User: How can a binder grip a site where a strongly acidic loop lies beside mixed charges and a few nonpolar side chains? The target is a YCII-related domain-containing protein from Alphaproteobacteria, and the binder is a nanobody.

Target: MTRWVVIFKDTADMLDVRARKDLRDEHVAYAKKHPELLIGGGLKPETDEDFCGALWVVEVATKAEVEELVANDPFYFPAHREFEIFTWGKLLEDQSATL

Starting nanobody: EVQLVESGGGVVQPGRSLRLSCAASGFTISSHTMHWVRQAPGKGLEWIGNIDMYGDTNYNPSLKSLVTISRDDSTNTLYLQMNSLRAEDTAIYYCARKKYRSFFSKTREYYWGKGTLVTVSS

Structure prediction before any mutation:
Amino acid sequence: MTRWVVIFKDTADMLDVRARKDLRDEHVAYAKKHPELLIGGGLKPETDEDFCGALWVVEVATKAEVEELVANDPFYFPAHREFEIFTWGKLLEDQSATL
Amino acid sequence: EVQLVESGGGVVQPGRSLRLSCAASGFTISSHTMHWVRQAPGKGLEWIGNIDMYGDTNYNPSLKSLVTISRDDSTNTLYLQMNSLRAEDTAIYYCARKKYRSFFSKTREYYWGKGTLVTVSS
Repeated sequence: MTRWVVIFKDTADMLDVRARKDLRDEHVAYAKKHPELLIGGGLKPETDEDFCGALWVVEVATKAEVEELVANDPFYFPAHREFEIFTWGKLLEDQSATL
Repeated sequence: EVQLVESGGGVVQPGRSLRLSCAASGFTISSHTMHWVRQAPGKGLEWIGNIDMYGDTNYNPSLKSLVTISRDDSTNTLYLQMNSLRAEDTAIYYCARKKYRSFFSKTREYYWGKGTLVTVSS
């Protein structure tokens, strides 16, 4: 198993996707069905600004599995959202945090 | 083209209530954080509060008990309810939206309405 980070970079049009409650509910349900998606959340430049992207932390064996996880997300619209995948090393391996 | 048009201003007696409207066009208001700001004669801008895409509101602590921000998604309209109006609430009231800012953008710009004047006078 490898720990991956996915960085999503959105266009302004992604805000209309985020505003649809039906899609938000499907996105949340998707995240709950995939325990390999350990952490997920939206990114804002400042607390009082619109979302500009998202960050995922994922544990799966291969990068292709990460790509499949992204592709099947109800929030994935390639016209509005680009992504980059990295491997990620936890600095303090024996520490835990609750988010 | 993004446009914001405030309305509902006018002369009102002290102690009364007033609801201001901000009609938005060129974007969906429920997709953005929307703000109310006012400017009293001879004063600087004063932030009143905002409403985010989830409908959660934040208020200037000095105004929190006197104002309520809401929106109507079906008419794409932002509202400011003001209660127990005082002479010091006399101001031009503006709605505003921050322009979308992507990763690493340094630009901090707003769309503003032209304002609506509220005069609290007996």

Advisor: It has to cover nonpolar surface while giving partners to any charged groups it takes out of water. All structures and outcomes here are computed predictions, not assay results. Numbering runs sequentially along each chain, not by an antibody scheme. Edited residues are always the binder's, and their contacts the target's.

User: What does His35→Tyr/Tyr100→Val do?

Advisor: In CDR1, His35 rests against target Asp48. In CDR3, Tyr100 hydrogen-bonds to the Asp10 backbone and covers Thr11, Ala12, Leu15 and Cys52. The pair is expected to hurt, so the start remains the running best. No reliable complex emerges; crowding at 35 or losing the ring at 100 could be responsible.

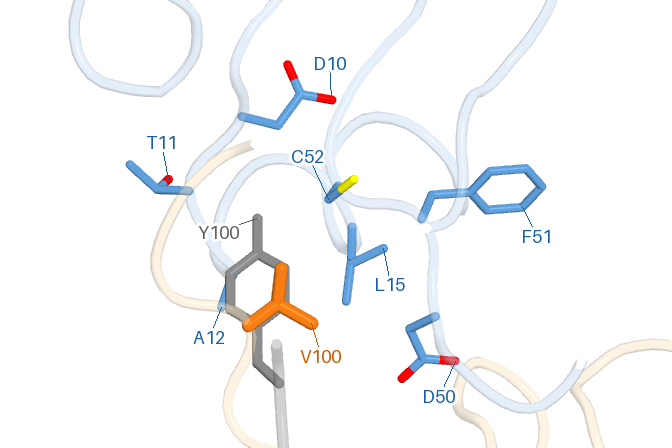
Tyr100→Val is shown with the old side chain gray, the new one orange, and target residues including Asp10, Leu15 and Cys52 blue. Throughout, dashed lines are the polar contacts of just the one model drawn; the discussion ignores those that don't recur across predictions.

User: And Thr33→Val/Phe104→Gly?

Advisor: Thr33 in CDR1 makes a backbone hydrogen bond to target Asp50, while Phe104 in CDR3 has no lasting partner. These edits are expected to help, and both carry forward. Val33 keeps the bond, binder Tyr54 gains target Arg24, and binder Phe103 loses target Cys52. Glycine may let the loop settle differently, but neither edit can be credited alone.

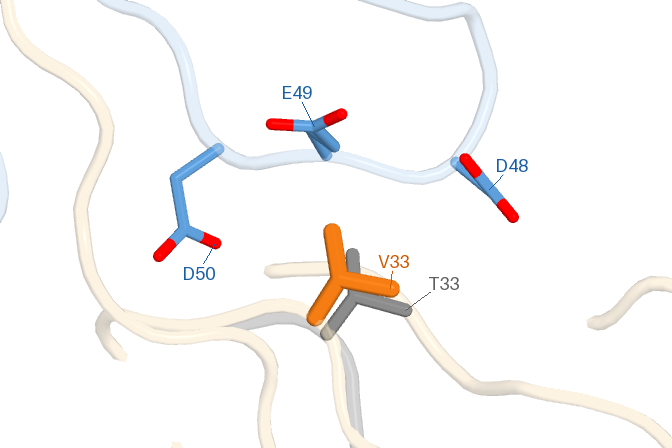
Thr33→Val appears beside target Asp48, Glu49 and Asp50.

User: What about Thr28→Tyr/Ser31→Tyr?

Advisor: In CDR1, Thr28 grazes target Asp16, while Ser31 hydrogen-bonds to it and touches Leu15. The change is expected to hurt and is dropped. Tyr28 finds no stable contact, and Tyr31 lies against Asp16 and Ala19 without the hydrogen bond, possibly a poor exchange.

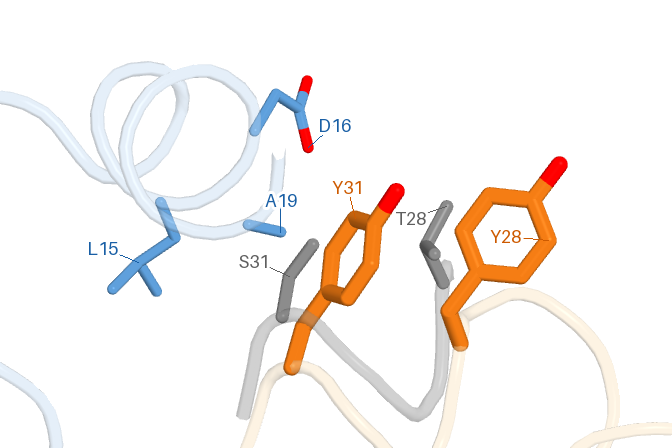
Thr28→Tyr/Ser31→Tyr is drawn with target Leu15, Asp16 and Ala19.

User: How does His35→Tyr fare alone?

Advisor: In the running best, His35 touches target Asp48 and hydrogen-bonds to its backbone. Tyrosine is expected to hurt badly. The binder cannot be placed with confidence, perhaps because the longer side chain does not fit where histidine makes that bond.

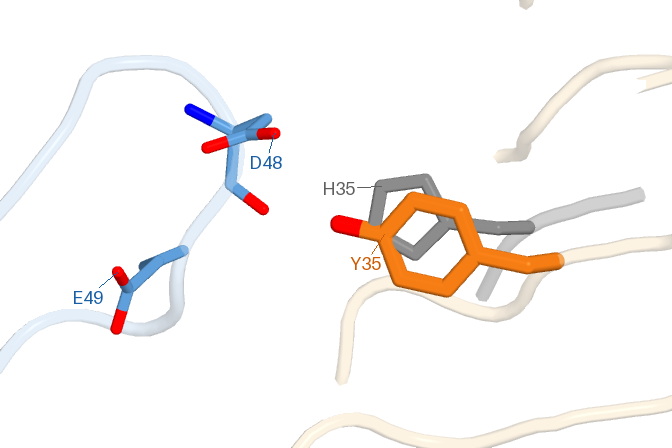
His35→Tyr sits near target Asp48 and Glu49.

User: What comes of Asp52→Glu/Phe103→Ile?

Advisor: Asp52 in CDR2 has no consistent contact, and Phe103 in CDR3 lies against target Ile7, Lys9 and Leu43. Together the edits are expected to help, giving a new running best. Glu52 forms a salt bridge with Lys44, plausibly through its extra reach, and Ile103 touches Lys9 and Cys52. Elsewhere, binder Val33 gains target Glu49, binder Met53 gains Leu15, and binder Tyr54 bonds to the Arg18 backbone. Either edit could drive the gain.

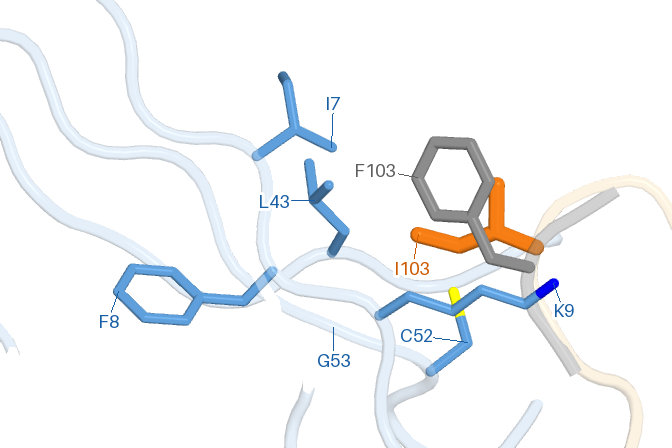
Phe103→Ile is shown among target Ile7, Lys9, Leu43 and Cys52.

User: And Val33→Asn/Met53→Ile?

Advisor: Val33 touches target Asp48 and Glu49 besides bonding to Asp50. Met53 in CDR2 spans Leu15, Arg18, Ala19 and Phe51. This trial is expected to hurt, so neither edit stays. Asn33 retains only the backbone bond and Ile53 misses Leu15, suggesting that thinner packing is the cost.

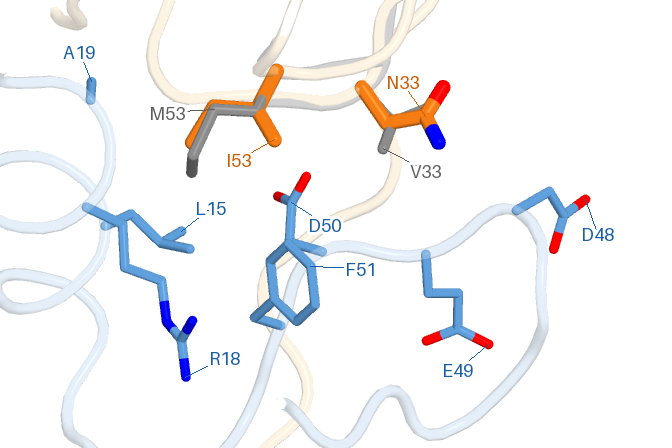
Val33→Asn/Met53→Ile appears with target Leu15, Arg18, Asp48, Asp50 and Phe51.

User: What does Thr28→Phe/Tyr54→Arg do?

Advisor: Thr28 only brushes target Asp16. Tyr54 in CDR2 lies against Arg18 and Arg24, hydrogen-bonding to Arg24 and the Arg18 backbone. The pair is expected to hurt greatly. No trustworthy arrangement results; placing arginine beside two target arginines may cause repulsion, though Phe28 could contribute.

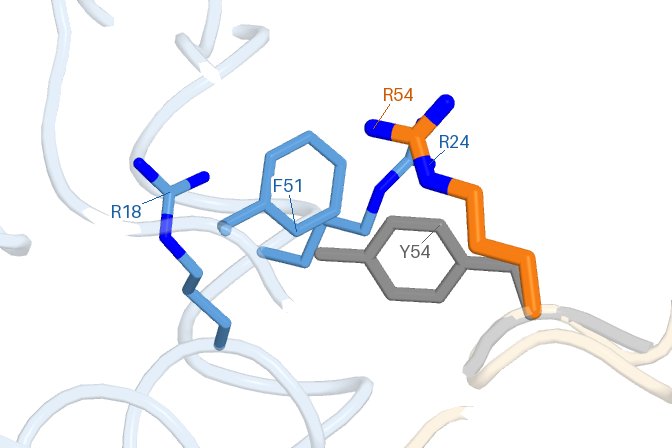
Tyr54→Arg is laid onto the earlier design's pose beside target Arg18, Arg24 and Phe51.

User: What about Met53→Lys?

Advisor: Met53 nestles among target Leu15, Arg18, Ala19 and Phe51. Lysine is expected to hurt severely, and the binding geometry becomes uncertain. Although similar in length, it probably brings an unwelcome positive charge into a largely nonpolar patch beside Arg18.

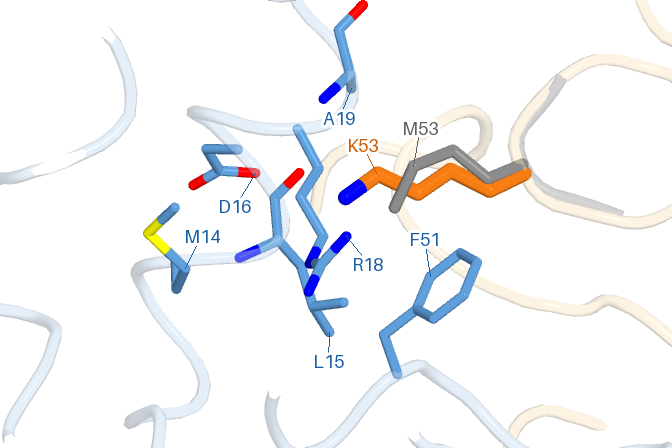
Met53→Lys is overlaid on the earlier pose near target Leu15, Arg18, Ala19 and Phe51.

User: How about Val33→Arg/Ile103→Phe?

Advisor: Val33 meets target Asp48, Glu49 and Asp50, and Ile103 meets Lys9 and Cys52. These edits are expected to hurt a great deal, leaving no dependable complex. Earlier designs accommodate Phe103, so suspicion falls on arginine's length despite its acidic neighbours, but the trial does not isolate it.

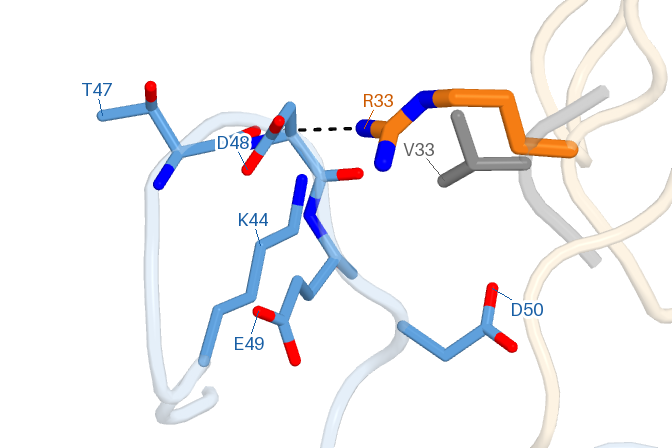
Val33→Arg is drawn with target Lys44, Asp48, Glu49 and Asp50.

User: And Tyr100→Gly?

Advisor: Tyr100 covers target Thr11, Ala12, Leu15 and Cys52 and bonds to the Asp10 backbone. Removing its side chain is expected to hurt sharply. No convincing placement remains, presumably because glycine leaves that surface bare and loosens CDR3.

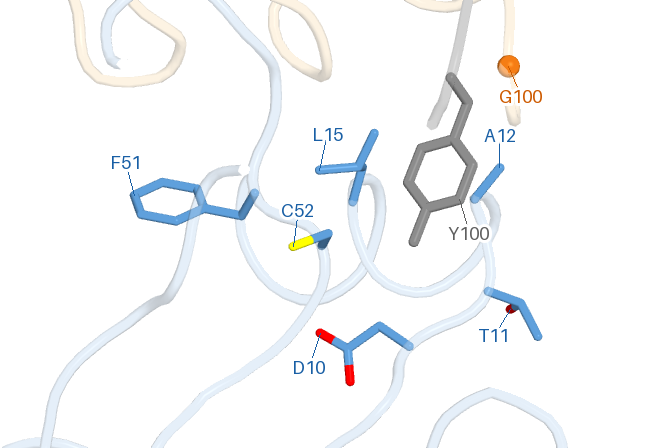
Tyr100→Gly is superimposed on the earlier pose with target Asp10, Thr11, Ala12 and Cys52.

User: What happens with Ser31→Tyr/Arg101→Lys?

Advisor: Ser31 touches target Leu15 and bonds to Asp16. Arg101 in CDR3 rests on Pro45 and forms a salt bridge with Glu49. The combination is expected to hurt heavily. Yet both replacements keep those interactions, Tyr31 adds Ala19, and Lys101 also lies against Glu49. Binder Tyr100 loses target Cys52, but the contacts do not explain so large a decline.

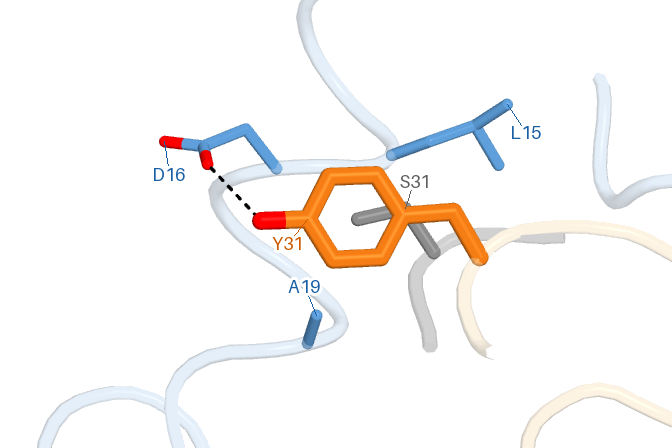
Ser31→Tyr appears beside target Leu15, Asp16 and Ala19.

User: And His32→Tyr/Arg101→Phe?

Advisor: His32 in CDR1 touches and hydrogen-bonds to target Asp50, while Arg101 meets Pro45 and pairs with Glu49. This change is expected to hurt greatly, and it yields no credible pose. Phenylalanine cannot form the salt bridge and tyrosine may misalign the hydrogen bond, so either could weaken the predicted hold on the acidic loop.

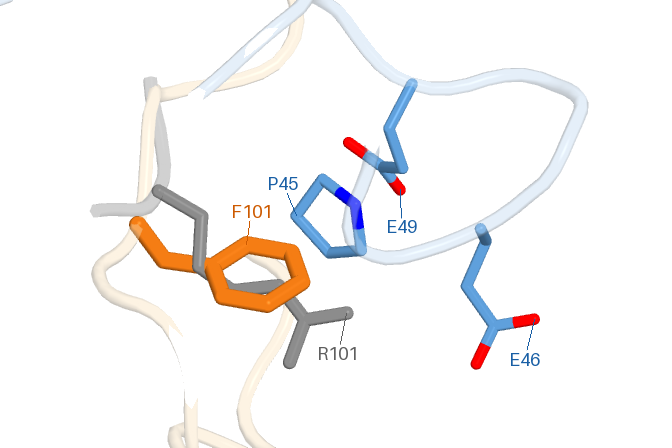
Arg101→Phe is shown with target Pro45, Glu46 and Glu49.

User: What does Val33→Glu do?

Advisor: Val33 sits against target Asp48 and Glu49, with a backbone bond to Asp50. Glutamate is expected to hurt badly. The complex is no longer reliably modelled, most likely because another negative charge repels these three carboxylates.

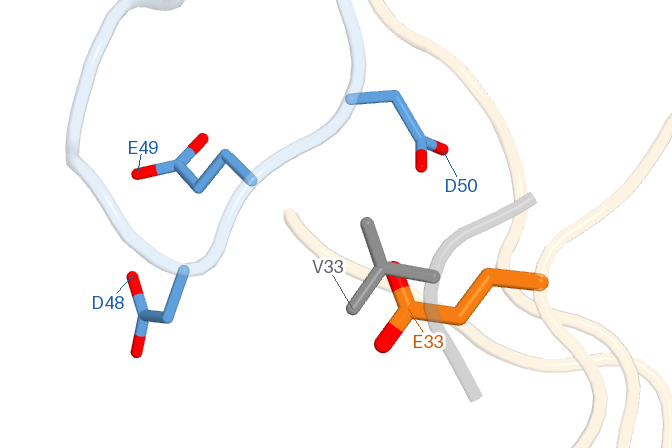
Val33→Glu sits beside target Asp48, Glu49 and Asp50.

User: How does Ser31→His/Val33→Tyr fare?

Advisor: Ser31 contacts target Leu15 and Asp16, and Val33 the stretch from Asp48 to Asp50. The pair is expected to make little difference, so the running best stands. His31 keeps the Asp16 bond and trades Leu15 for Ala19. Tyr33 keeps valine's partners and adds a hydrogen bond to Lys44. Gains and losses may cancel, and bulk alone seems not to be the obstacle at 33.

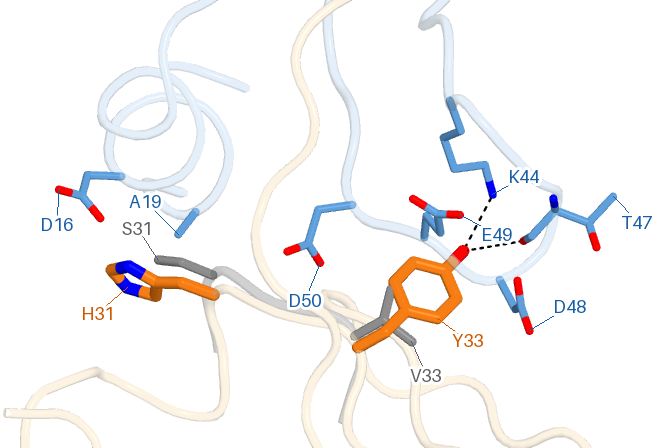
Ser31→His/Val33→Tyr is drawn with target Asp16, Ala19, Lys44, Asp48 and Asp50.

User: What about Tyr100→Phe?

Advisor: Tyr100 bonds to the target's Asp10 backbone and lies over Thr11, Ala12, Leu15 and Cys52. Deleting its hydroxyl is expected to help, and Phe100 joins the running best. The ring keeps Thr11, Ala12 and Cys52 but gives up Leu15 and the bond. Perhaps that bond never repays the cost of stripping water from the hydroxyl; the contacts alone show no gain.

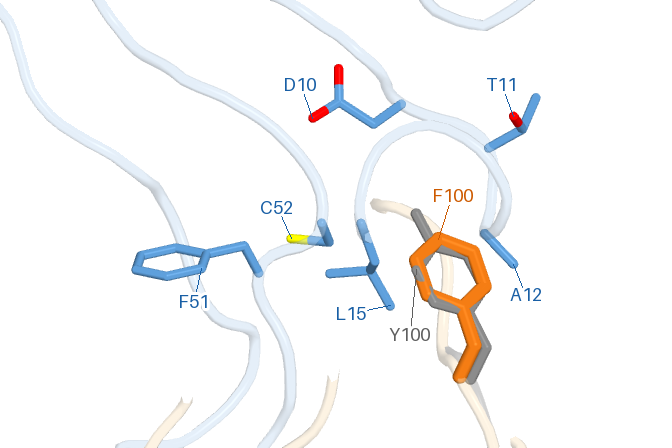
Tyr100→Phe appears among target Asp10, Thr11, Ala12, Leu15 and Cys52.

User: And Val33→Asn/Phe100→Tyr?

Advisor: Val33 now touches target Asp48 and bonds to Asp50, while Phe100 covers Thr11, Ala12 and Cys52. The edits are expected to hurt and are not kept. Asn33 matches valine's contacts, and Tyr100 regains Asp10 and Leu15. This fits a preference for phenylalanine, although asparagine may share the blame.

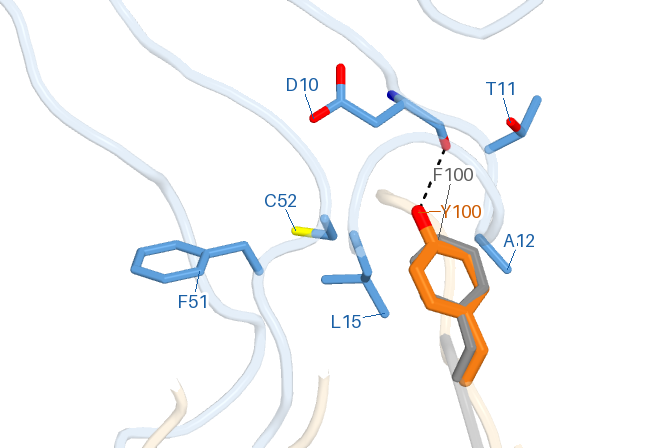
Phe100→Tyr is shown with target Asp10, Thr11, Ala12, Leu15 and Cys52.

User: Which design is best overall?

Advisor: The one carrying Thr33→Val/Asp52→Glu/Tyr100→Phe/Phe103→Ile/Phe104→Gly. It is predicted to be far better than the start, with moderate confidence in its interface.

Its sequence: EVQLVESGGGVVQPGRSLRLSCAASGFTISSHVMHWVRQAPGKGLEWIGNIEMYGDTNYNPSLKSLVTISRDDSTNTLYLQMNSLRAEDTAIYYCARKKFRSIGSKTREYYWGKGTLVTVSS

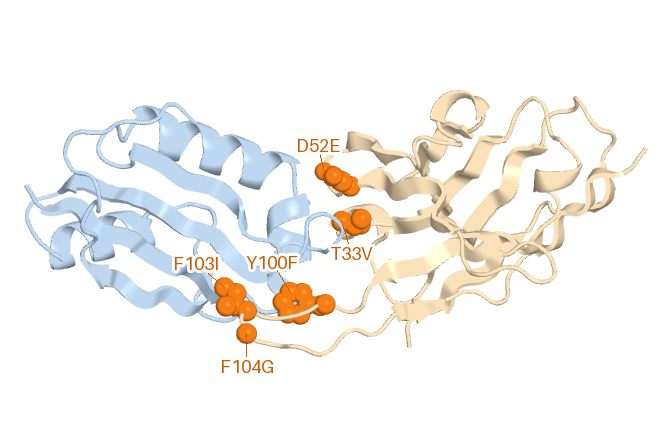
The whole final complex shows the target in pale blue and the binder in pale orange, with side chains that differ from the start as orange spheres.

User: What does this target want from a binder?

Advisor: Along the acidic loop, the predictions favor hydrogen-bonding and positive side chains. Binder His32 and His35 bond to target Asp50 and Asp48, while binder Lys98, Arg101 and Arg108 pair with target Asp48, Glu49 and Glu46, respectively. Of these binder residues, only His35 is tested alone.

Beside that loop, they favor a nonpolar ring at binder position 100, flexible, uncharged methionine at 53, and tyrosine at 54 facing the target's arginines. Small Ser31 goes unbeaten. Binder Val33, Glu52, Ile103 and Gly104 are supported as parts of paired edits, and Glu52's salt bridge is absent from the final model.

On the binder, the predictions argue against glutamate at 33, lysine at 53, tyrosine at 35 and losing the ring at 100, and less certainly against arginine at 33 or 54. They favor matching each patch's chemistry over simply adding contacts.